# Fitting a minibinder to RPABC3

A tyrosine at the end of a run of acidic loop residues marks this site on RPABC3, a subunit shared by RNA polymerases I, II and III, here from Panagrolaimidae. All structures and binding effects below are computed predictions, not laboratory measurements.

Target sequence: MATSDLMFDEIFTVNQLNPDGKKFMMCDRINCTGESGNIDLLLDIHSELFKTNVGTKFRMVIVPTFREDGLPDDDEYDPNMTNRMLDRFEYAMSGQVYRIEGNETGTESGQITVFASYGGLLMRLRGDALTMQGFKDDSTLYLMVKKLGS

Starting binder, 92 residues: GLEEAIEKDLKELVKEIKEAREEGLSNLSKFALLMALIKRIKRKHGIDNAEFQKAFSKYLKENPDAIKELKKAGIAAIPFEDGKLKIAAKLN

Co-folded model of the target and the binder:
Amino acid sequence: MATSDLMFDEIFTVNQLNPDGKKFMMCDRINCTGESGNIDLLLDIHSELFKTNVGTKFRMVIVPTFREDGLPDDDEYDPNMTNRMLDRFEYAMSGQVYRIEGNETGTESGQITVFASYGGLLMRLRGDALTMQGFKDDSTLYLMVKKLGS
Amino acid sequence: GLEEAIEKDLKELVKEIKEAREEGLSNLSKFALLMALIKRIKRKHGIDNAEFQKAFSKYLKENPDAIKELKKAGIAAIPFEDGKLKIAAKLN
Repeated sequence: MATSDLMFDEIFTVNQLNPDGKKFMMCDRINCTGESGNIDLLLDIHSELFKTNVGTKFRMVIVPTFREDGLPDDDEYDPNMTNRMLDRFEYAMSGQVYRIEGNETGTESGQITVFASYGGLLMRLRGDALTMQGFKDDSTLYLMVKKLGS
Repeated sequence: GLEEAIEKDLKELVKEIKEAREEGLSNLSKFALLMALIKRIKRKHGIDNAEFQKAFSKYLKENPDAIKELKKAGIAAIPFEDGKLKIAAKLN
């Protein structure tokens, strides 16, 4: 039911932790490659909540809403809200797209780069236009991850 | 004033998360509750994301017990120097 509402869904492998040689307090920056090829992720994560090493595989999904029907969230609390697909995930954070590059007609390659900020935790996600078509400028994102095979 | 009113609502936000934890709600439900409460505060006071982040970050710096309470509920909220606020949740 909820899988048609995903903005993004990919399996990543961590290639490098803290590639600049510096670790920010309480977070890791991970450089990851998507299993589908030509998909690159640079992501800041809260290191106490989601621990990774080089070689860790994880599934990352991005959704615009927690609702199973896919309709926009509102500010009304529903204490009975459930989402069985999302309940399987291990880590979540909320953020906003602040820049999309490479979607100009006639001037760029087929690659799109999306930049988002999760309260100062940064994401740079790059992939082909089809893979990246769900992202819109200035939109709310809920990023969720779960480790695979460990 | 406005600042005082937001601080009152942030105190109530933390209390609601604590109560949800005590009632045994899932970590996804508690994170969803947190997001709904944030949206309500922003709408009530007519403030944007950046203004909210500054207010919540200030509140958390002044109230470290709130950070601990959110952490018990699986929610990490870390204030940064530039007024930004890292919020993430451990779901399982």

Mutations are always in the binder. Each mutant is made from and compared with the template, the best design so far, which changes only where stated.

## The acidic loop and neighboring strands

Problem: If the template acquires p.Lys39Arg/p.Gln53Glu, which direction does binding move?

Solution: Upward, in the prediction, and this mutant becomes the template. On helix 2, Lys39 rests against target Asp75, whereas arginine hydrogen-bonds to target Tyr142 and the Asp74 backbone. Its branched tip plausibly bridges the two. Residue 53, on helix 3, only grazes target Gly119 either way, but neither mutation is tested alone.

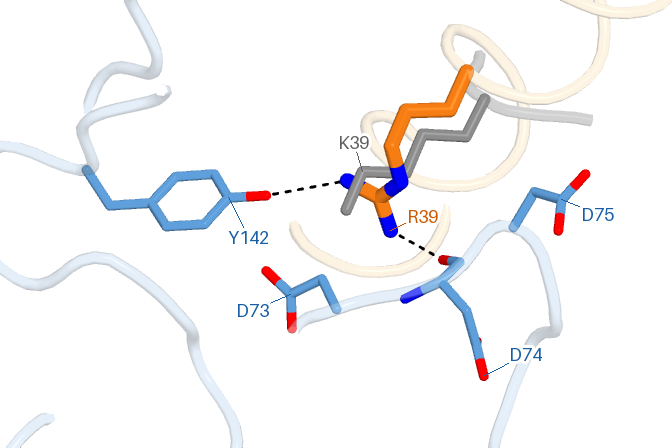
Binder p.Lys39Arg, old side chain gray and new orange, with target Asp73, Asp74, Asp75 and Tyr142 in blue. Only one of the repeated predictions is pictured each time, with dashes for its possible hydrogen bonds; the text goes by what most predictions agree on, which may be fewer bonds.

Problem: Would you expect p.Arg39Tyr/p.Ala89Trp to loosen the binder's hold?

Solution: Yes, the predicted hold loosens greatly. The template has Arg39's hydrogen bonds and a backbone bond from Ala89, on strand 2, to target Ala92. The mutant cannot be placed reliably, so lost bridging and crowding by tryptophan are only guesses.

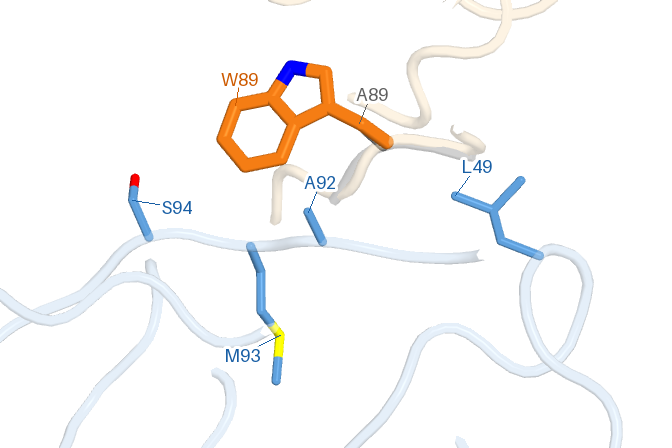
Binder p.Ala89Trp with target Leu49, Ala92, Met93 and Ser94.

Problem: Is p.Arg40Lys affinity-enhancing, affinity-reducing or neutral?

Solution: Neutral, as modelled. This helix 2 residue trades a hydrogen bond to the target's Asp75 backbone for a salt bridge with target Glu76. Either positive side chain seems to suit the acidic loop.

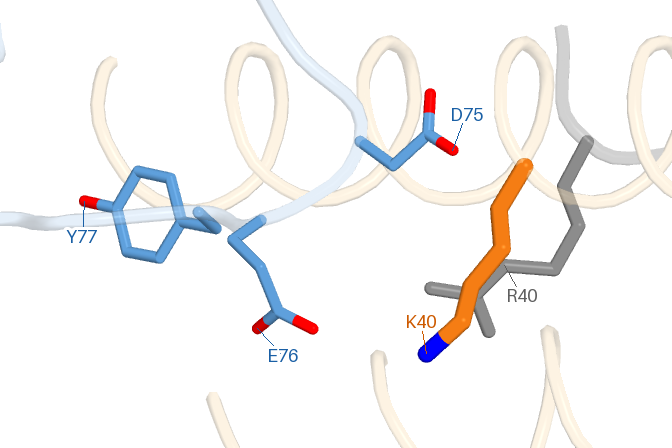
Binder p.Arg40Lys with target Asp75, Glu76 and Tyr77.

## Along the face of helix 2

Problem: Does p.Leu33Ile/p.Met35Phe help or hurt?

Solution: It hurts predicted binding. Residue 33 still meets target Tyr77, and residue 35 still meets target Ser94 and Tyr142. Binder Glu16 and Leu37 even gain contact with target Tyr77, so the contacts leave the decline unexplained.

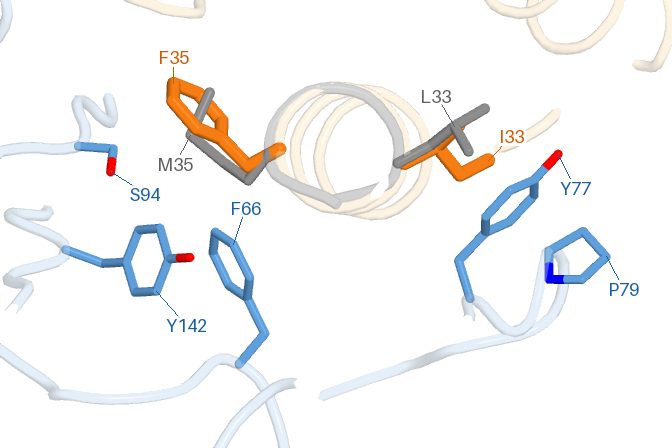
Binder p.Leu33Ile/p.Met35Phe with target Phe66, Tyr77, Ser94 and Tyr142.

Problem: Which word fits binding by p.Leu28Arg/p.Leu85Asn, stronger or weaker?

Solution: Weaker, by a large computed margin. Leu28 nestles among target Phe66, Met81, Leu86 and Asp87. Arginine forms a salt bridge with that aspartate but leaves the first two, and binder Ala32 and Asn92 lose contacts too. A charge probably suits this greasy patch poorly, although the mutation at 85, on the fringe near target Gly119, may contribute.

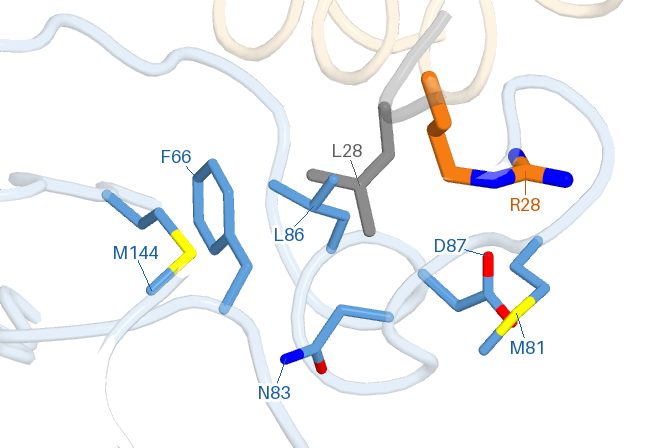
Binder p.Leu28Arg with target Phe66, Met81, Leu86 and Asp87.

Problem: Suppose the template acquires p.Ala36Tyr. Where does binding move?

Solution: Probably nowhere; the prediction stays flat. Alanine skims the acidic loop, while tyrosine lies along target Asp75, Glu76 and Tyr77. It hydrogen-bonds to the target's Asp75 backbone as binder Arg40 loses that bond, so gain and loss may cancel.

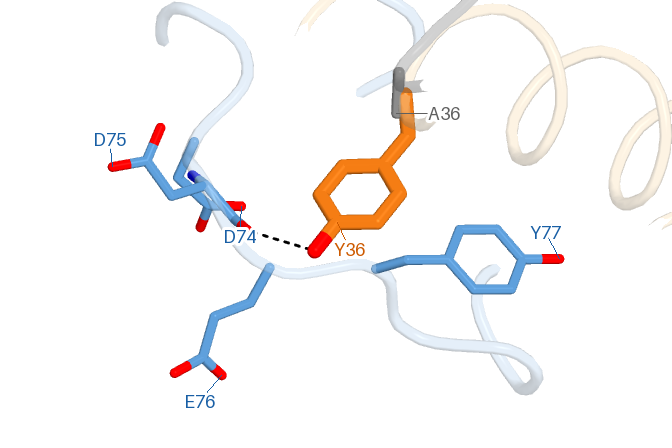
Binder p.Ala36Tyr with target Asp74 through Tyr77.

## The tail, strand 2 and helix 2

Problem: Would you expect p.Glu53Gln/p.Asn92Tyr to loosen the hold?

Solution: Yes, the modelled hold loosens. The binder's terminal Asn92 hydrogen-bonds to the backbone of target Asp87 and Phe89, while tyrosine merely leans on target Glu90. Losing those bonds is the likelier cause, since residue 53 remains peripheral, though its charge also changes.

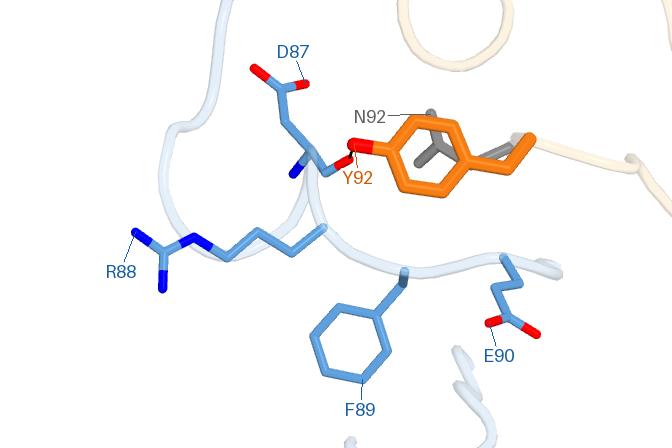
Binder p.Asn92Tyr with target Asp87 through Glu90.

Problem: How would you classify p.Ala32Ile/p.Ala88Thr: affinity-enhancing, affinity-reducing or neutral?

Solution: Strongly affinity-enhancing in the prediction, and both mutations enter the template. On helix 2, Ala32 reaches only target Phe66, and isoleucine adds target Tyr77 and Met81. On strand 2, Thr88 keeps alanine's contacts with target His46 and Tyr91 and adds Met93. The larger side chains may fill spare room, outweighing contacts lost by binder Leu28 and Ile78, but the credit belongs to the pair.

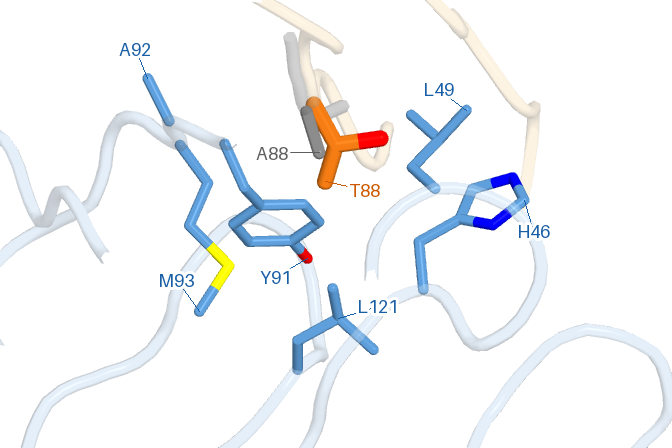
Binder p.Ala88Thr with target His46, Tyr91 and Met93.

Problem: Does p.Phe31Ile/p.Met35Gln help or hurt?

Solution: It is predicted to hurt badly. In the template's helix 2, Phe31 covers target Phe66, Ala92 and Met93, and Met35 touches target Phe66, Ser94 and Tyr142. No trustworthy arrangement emerges for the mutant, so damage to this hydrophobic center is an inference.

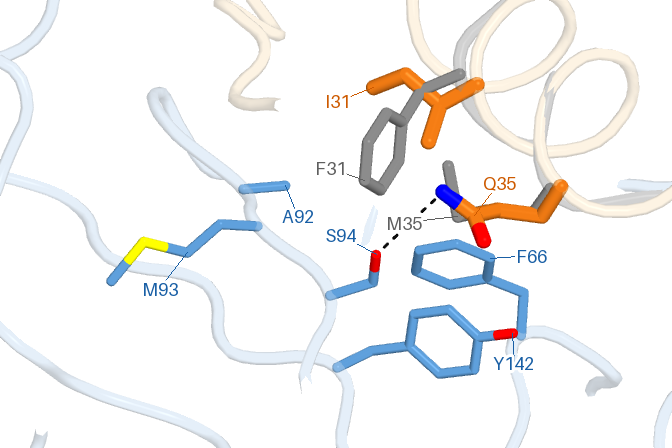
Binder p.Phe31Ile/p.Met35Gln with target Phe66, Ala92, Met93 and Tyr142.

Problem: Is binding stronger or weaker with p.Leu85Glu/p.Lys90Val?

Solution: Far weaker, as computed. Lys90 lies against target Leu49, and valine exchanges that contact for a backbone bond to target Ala92. Glu85 loses leucine's faint touch on target Gly119, while binder Lys86 leaves target Leu121. Strand 2 may sit less well, through either mutation.

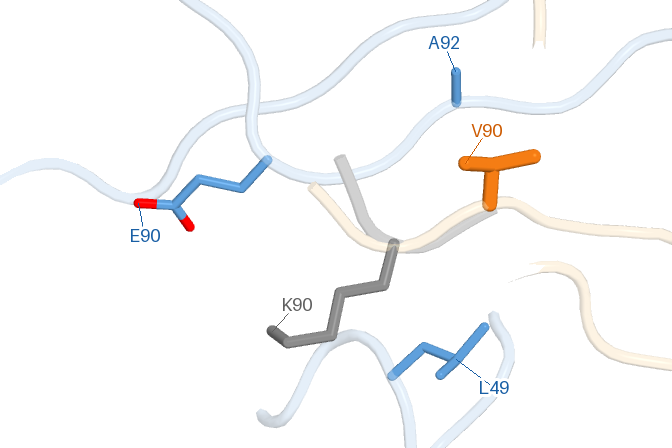
Binder p.Lys90Val with target Leu49, Glu90 and Ala92.

Problem: If the template takes on p.Ile32Ala/p.Leu33Ile, which way does binding go?

Solution: Downward, the prediction says. Ala32 keeps target Phe66 but gives up Tyr77 and Met81, while residue 33 stays against target Tyr77. This fits a need for bulk at 32, although p.Leu33Ile also appears in an earlier losing pair and may carry its own cost.

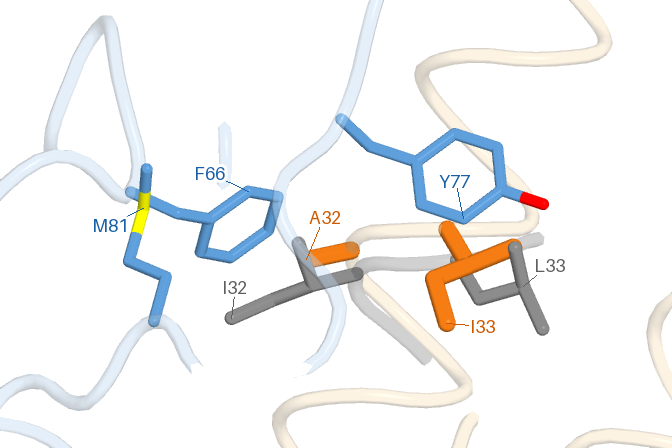
Binder p.Ile32Ala/p.Leu33Ile with target Phe66, Tyr77 and Met81.

Problem: Would you expect p.Ala36Arg/p.Glu53Ser to loosen the binder's grip?

Solution: No, the predicted grip is about unchanged. Ala36 touches target Tyr77 in this template, whereas arginine forms a salt bridge with target Asp74 and reaches Glu76 and Met81. Binder Ile32 loses target Tyr77, perhaps offsetting those gains, and Ser53 makes no lasting contact.

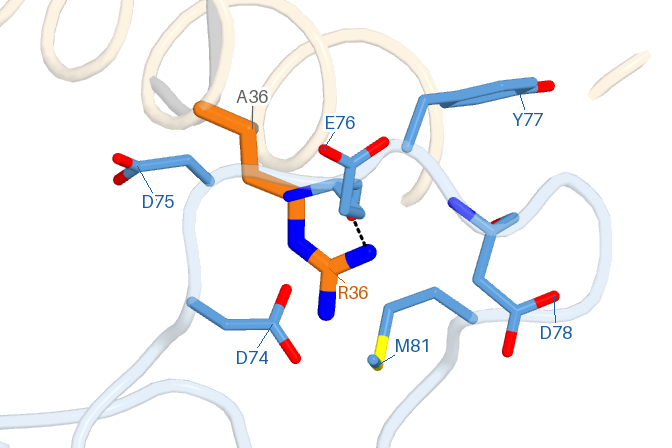
Binder p.Ala36Arg with target Asp74, Glu76, Tyr77 and Met81.

## The binder's strands against the target's sheet

Problem: Is p.Ala89Ile/p.Leu91Val affinity-enhancing, affinity-reducing or neutral?

Solution: Sharply affinity-reducing, as modelled. Binder Ala89 and Leu91 pair their backbones with target Ala92 and Glu90, and the leucine fits against target Phe89 through Ala92. The mutant has no dependable bound structure. Added bulk at 89 or shorter reach at 91 could disturb the pairing.

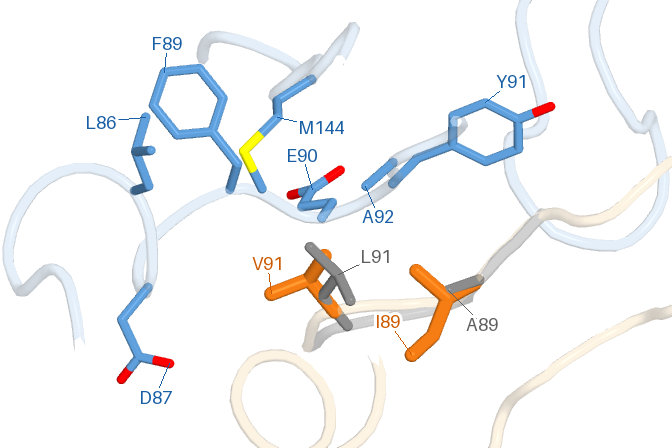
Binder p.Ala89Ile/p.Leu91Val with target Phe89 through Ala92.

Problem: Does p.Thr88Phe help or hurt?

Solution: It hurts computed binding severely. Phenylalanine retains threonine's neighbors, target His46, Tyr91 and Met93, and adds Leu121. The contacts alone do not explain the drop; the ring may simply be too large for the space.

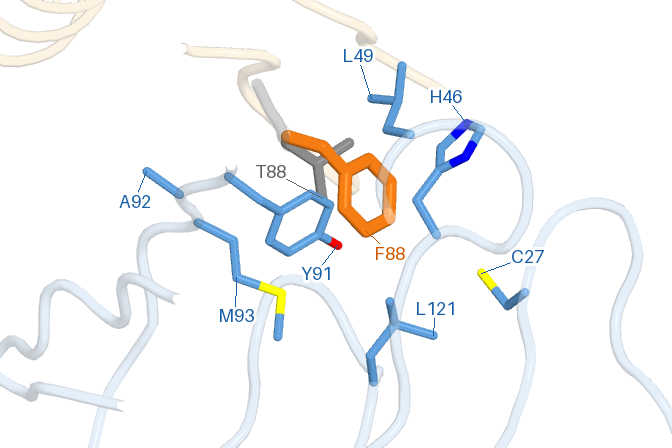
Binder p.Thr88Phe with target His46, Tyr91, Met93 and Leu121.

Problem: Which describes binding by p.Lys86Ala, stronger or weaker?

Solution: Stronger, by prediction, and this mutant becomes the template. Alanine keeps lysine's contact with target Leu121 and gains a backbone bond to target Gly119. On strand 1, binder Ala76 now meets target Leu49, and Ile78 regains target Met26 and His46. Removing a long, charged side chain may let both strands settle closer.

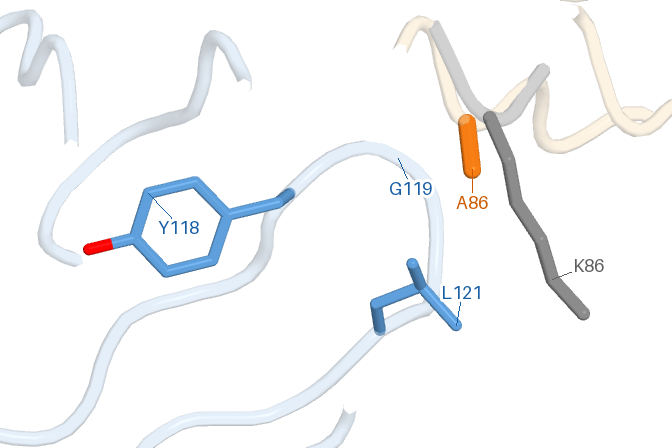
Binder p.Lys86Ala with target Tyr118, Gly119 and Leu121.

## The helix side and the strand side

Problem: Were the template to acquire p.Leu33Met/p.Met35Gln, where would binding move?

Solution: Probably nowhere; modelled binding stays level. Residue 33 keeps target Tyr77. Gln35 preserves methionine's contacts with target Phe66 and Tyr142 and hydrogen-bonds to Ser94. Tolerance of glutamine here points to p.Phe31Ile as the likelier culprit in the earlier pair.

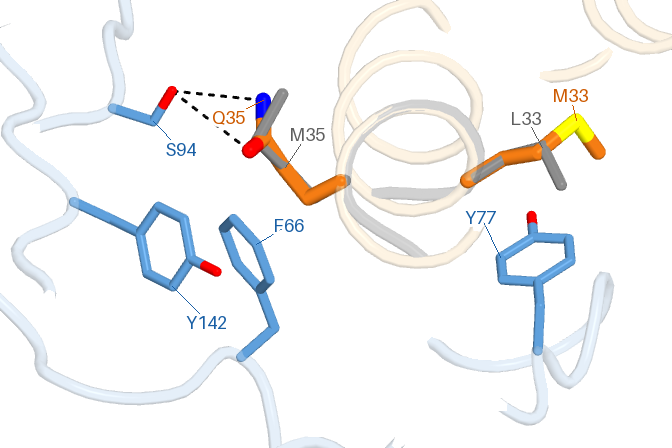
Binder p.Leu33Met/p.Met35Gln with target Phe66, Tyr77, Ser94 and Tyr142.

Problem: Would you expect p.Ile78Val/p.Thr88Ala to loosen the hold?

Solution: No, the computed hold is much the same. Val78 loses target Met26 and only brushes His46, and Ala88 keeps just target Tyr91. Binder Ala76 picks up target His46, possibly compensating. This suggests, without proving, that Ile32 matters more than Thr88 in their joint gain.

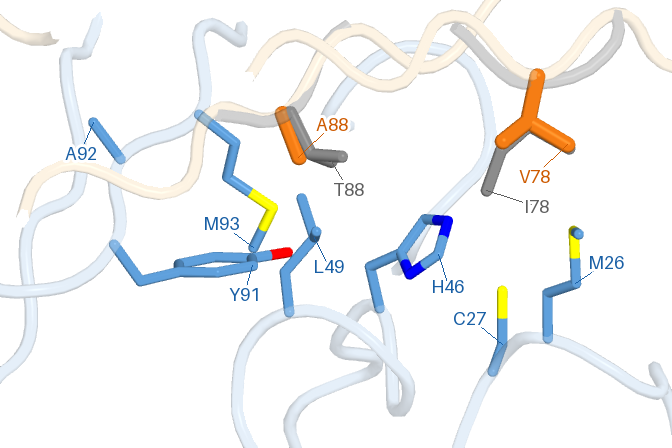
Binder p.Ile78Val/p.Thr88Ala with target Met26, His46, Tyr91 and Met93.

## The whole interface

The best design carries p.Ala32Ile/p.Lys39Arg/p.Gln53Glu/p.Lys86Ala/p.Ala88Thr and is predicted to bind far better than the start.

Final sequence: GLEEAIEKDLKELVKEIKEAREEGLSNLSKFILLMALIRRIKRKHGIDNAEFEKAFSKYLKENPDAIKELKKAGIAAIPFEDGKLAITAKLN

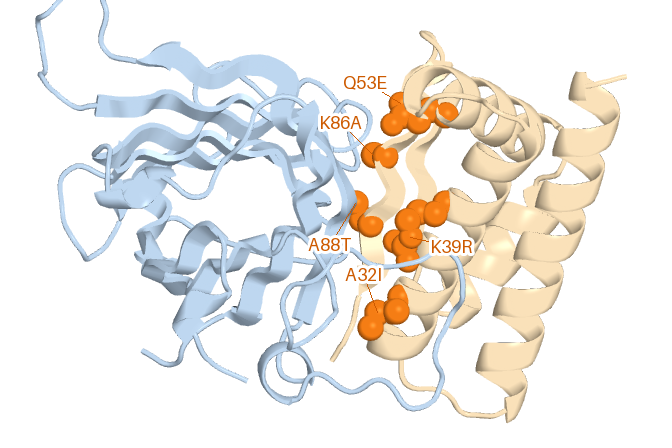
The final complex, with the target pale blue, the binder pale orange and side chains that differ from the start as orange spheres.

The predictions favor a hydrophobic face on binder helix 2, with Leu28, Phe31 and Ile32 covering the target patch formed by Phe66, Tyr77, Met81 and Leu86. Beside it, they favor binder Arg39 linking the target's acidic loop to Tyr142. These preferences are inferred from paired mutations.

Along strand 2 and the tail, the predictions favor backbone pairing with target Gly119, Ala92 and Glu90. That goes with alanine at binder position 86, a small residue at 88 and, less certainly, Ala89, Lys90, Leu91 and Asn92. Binder positions 36 and 40 tolerate the alternatives tried, as does 35 with glutamine, but their new contacts bring no predicted gain. The modelled outcomes argue against a large ring at 88 and, from paired mutations, against charge at 28, loss of the ring at 31 and bulk at 89.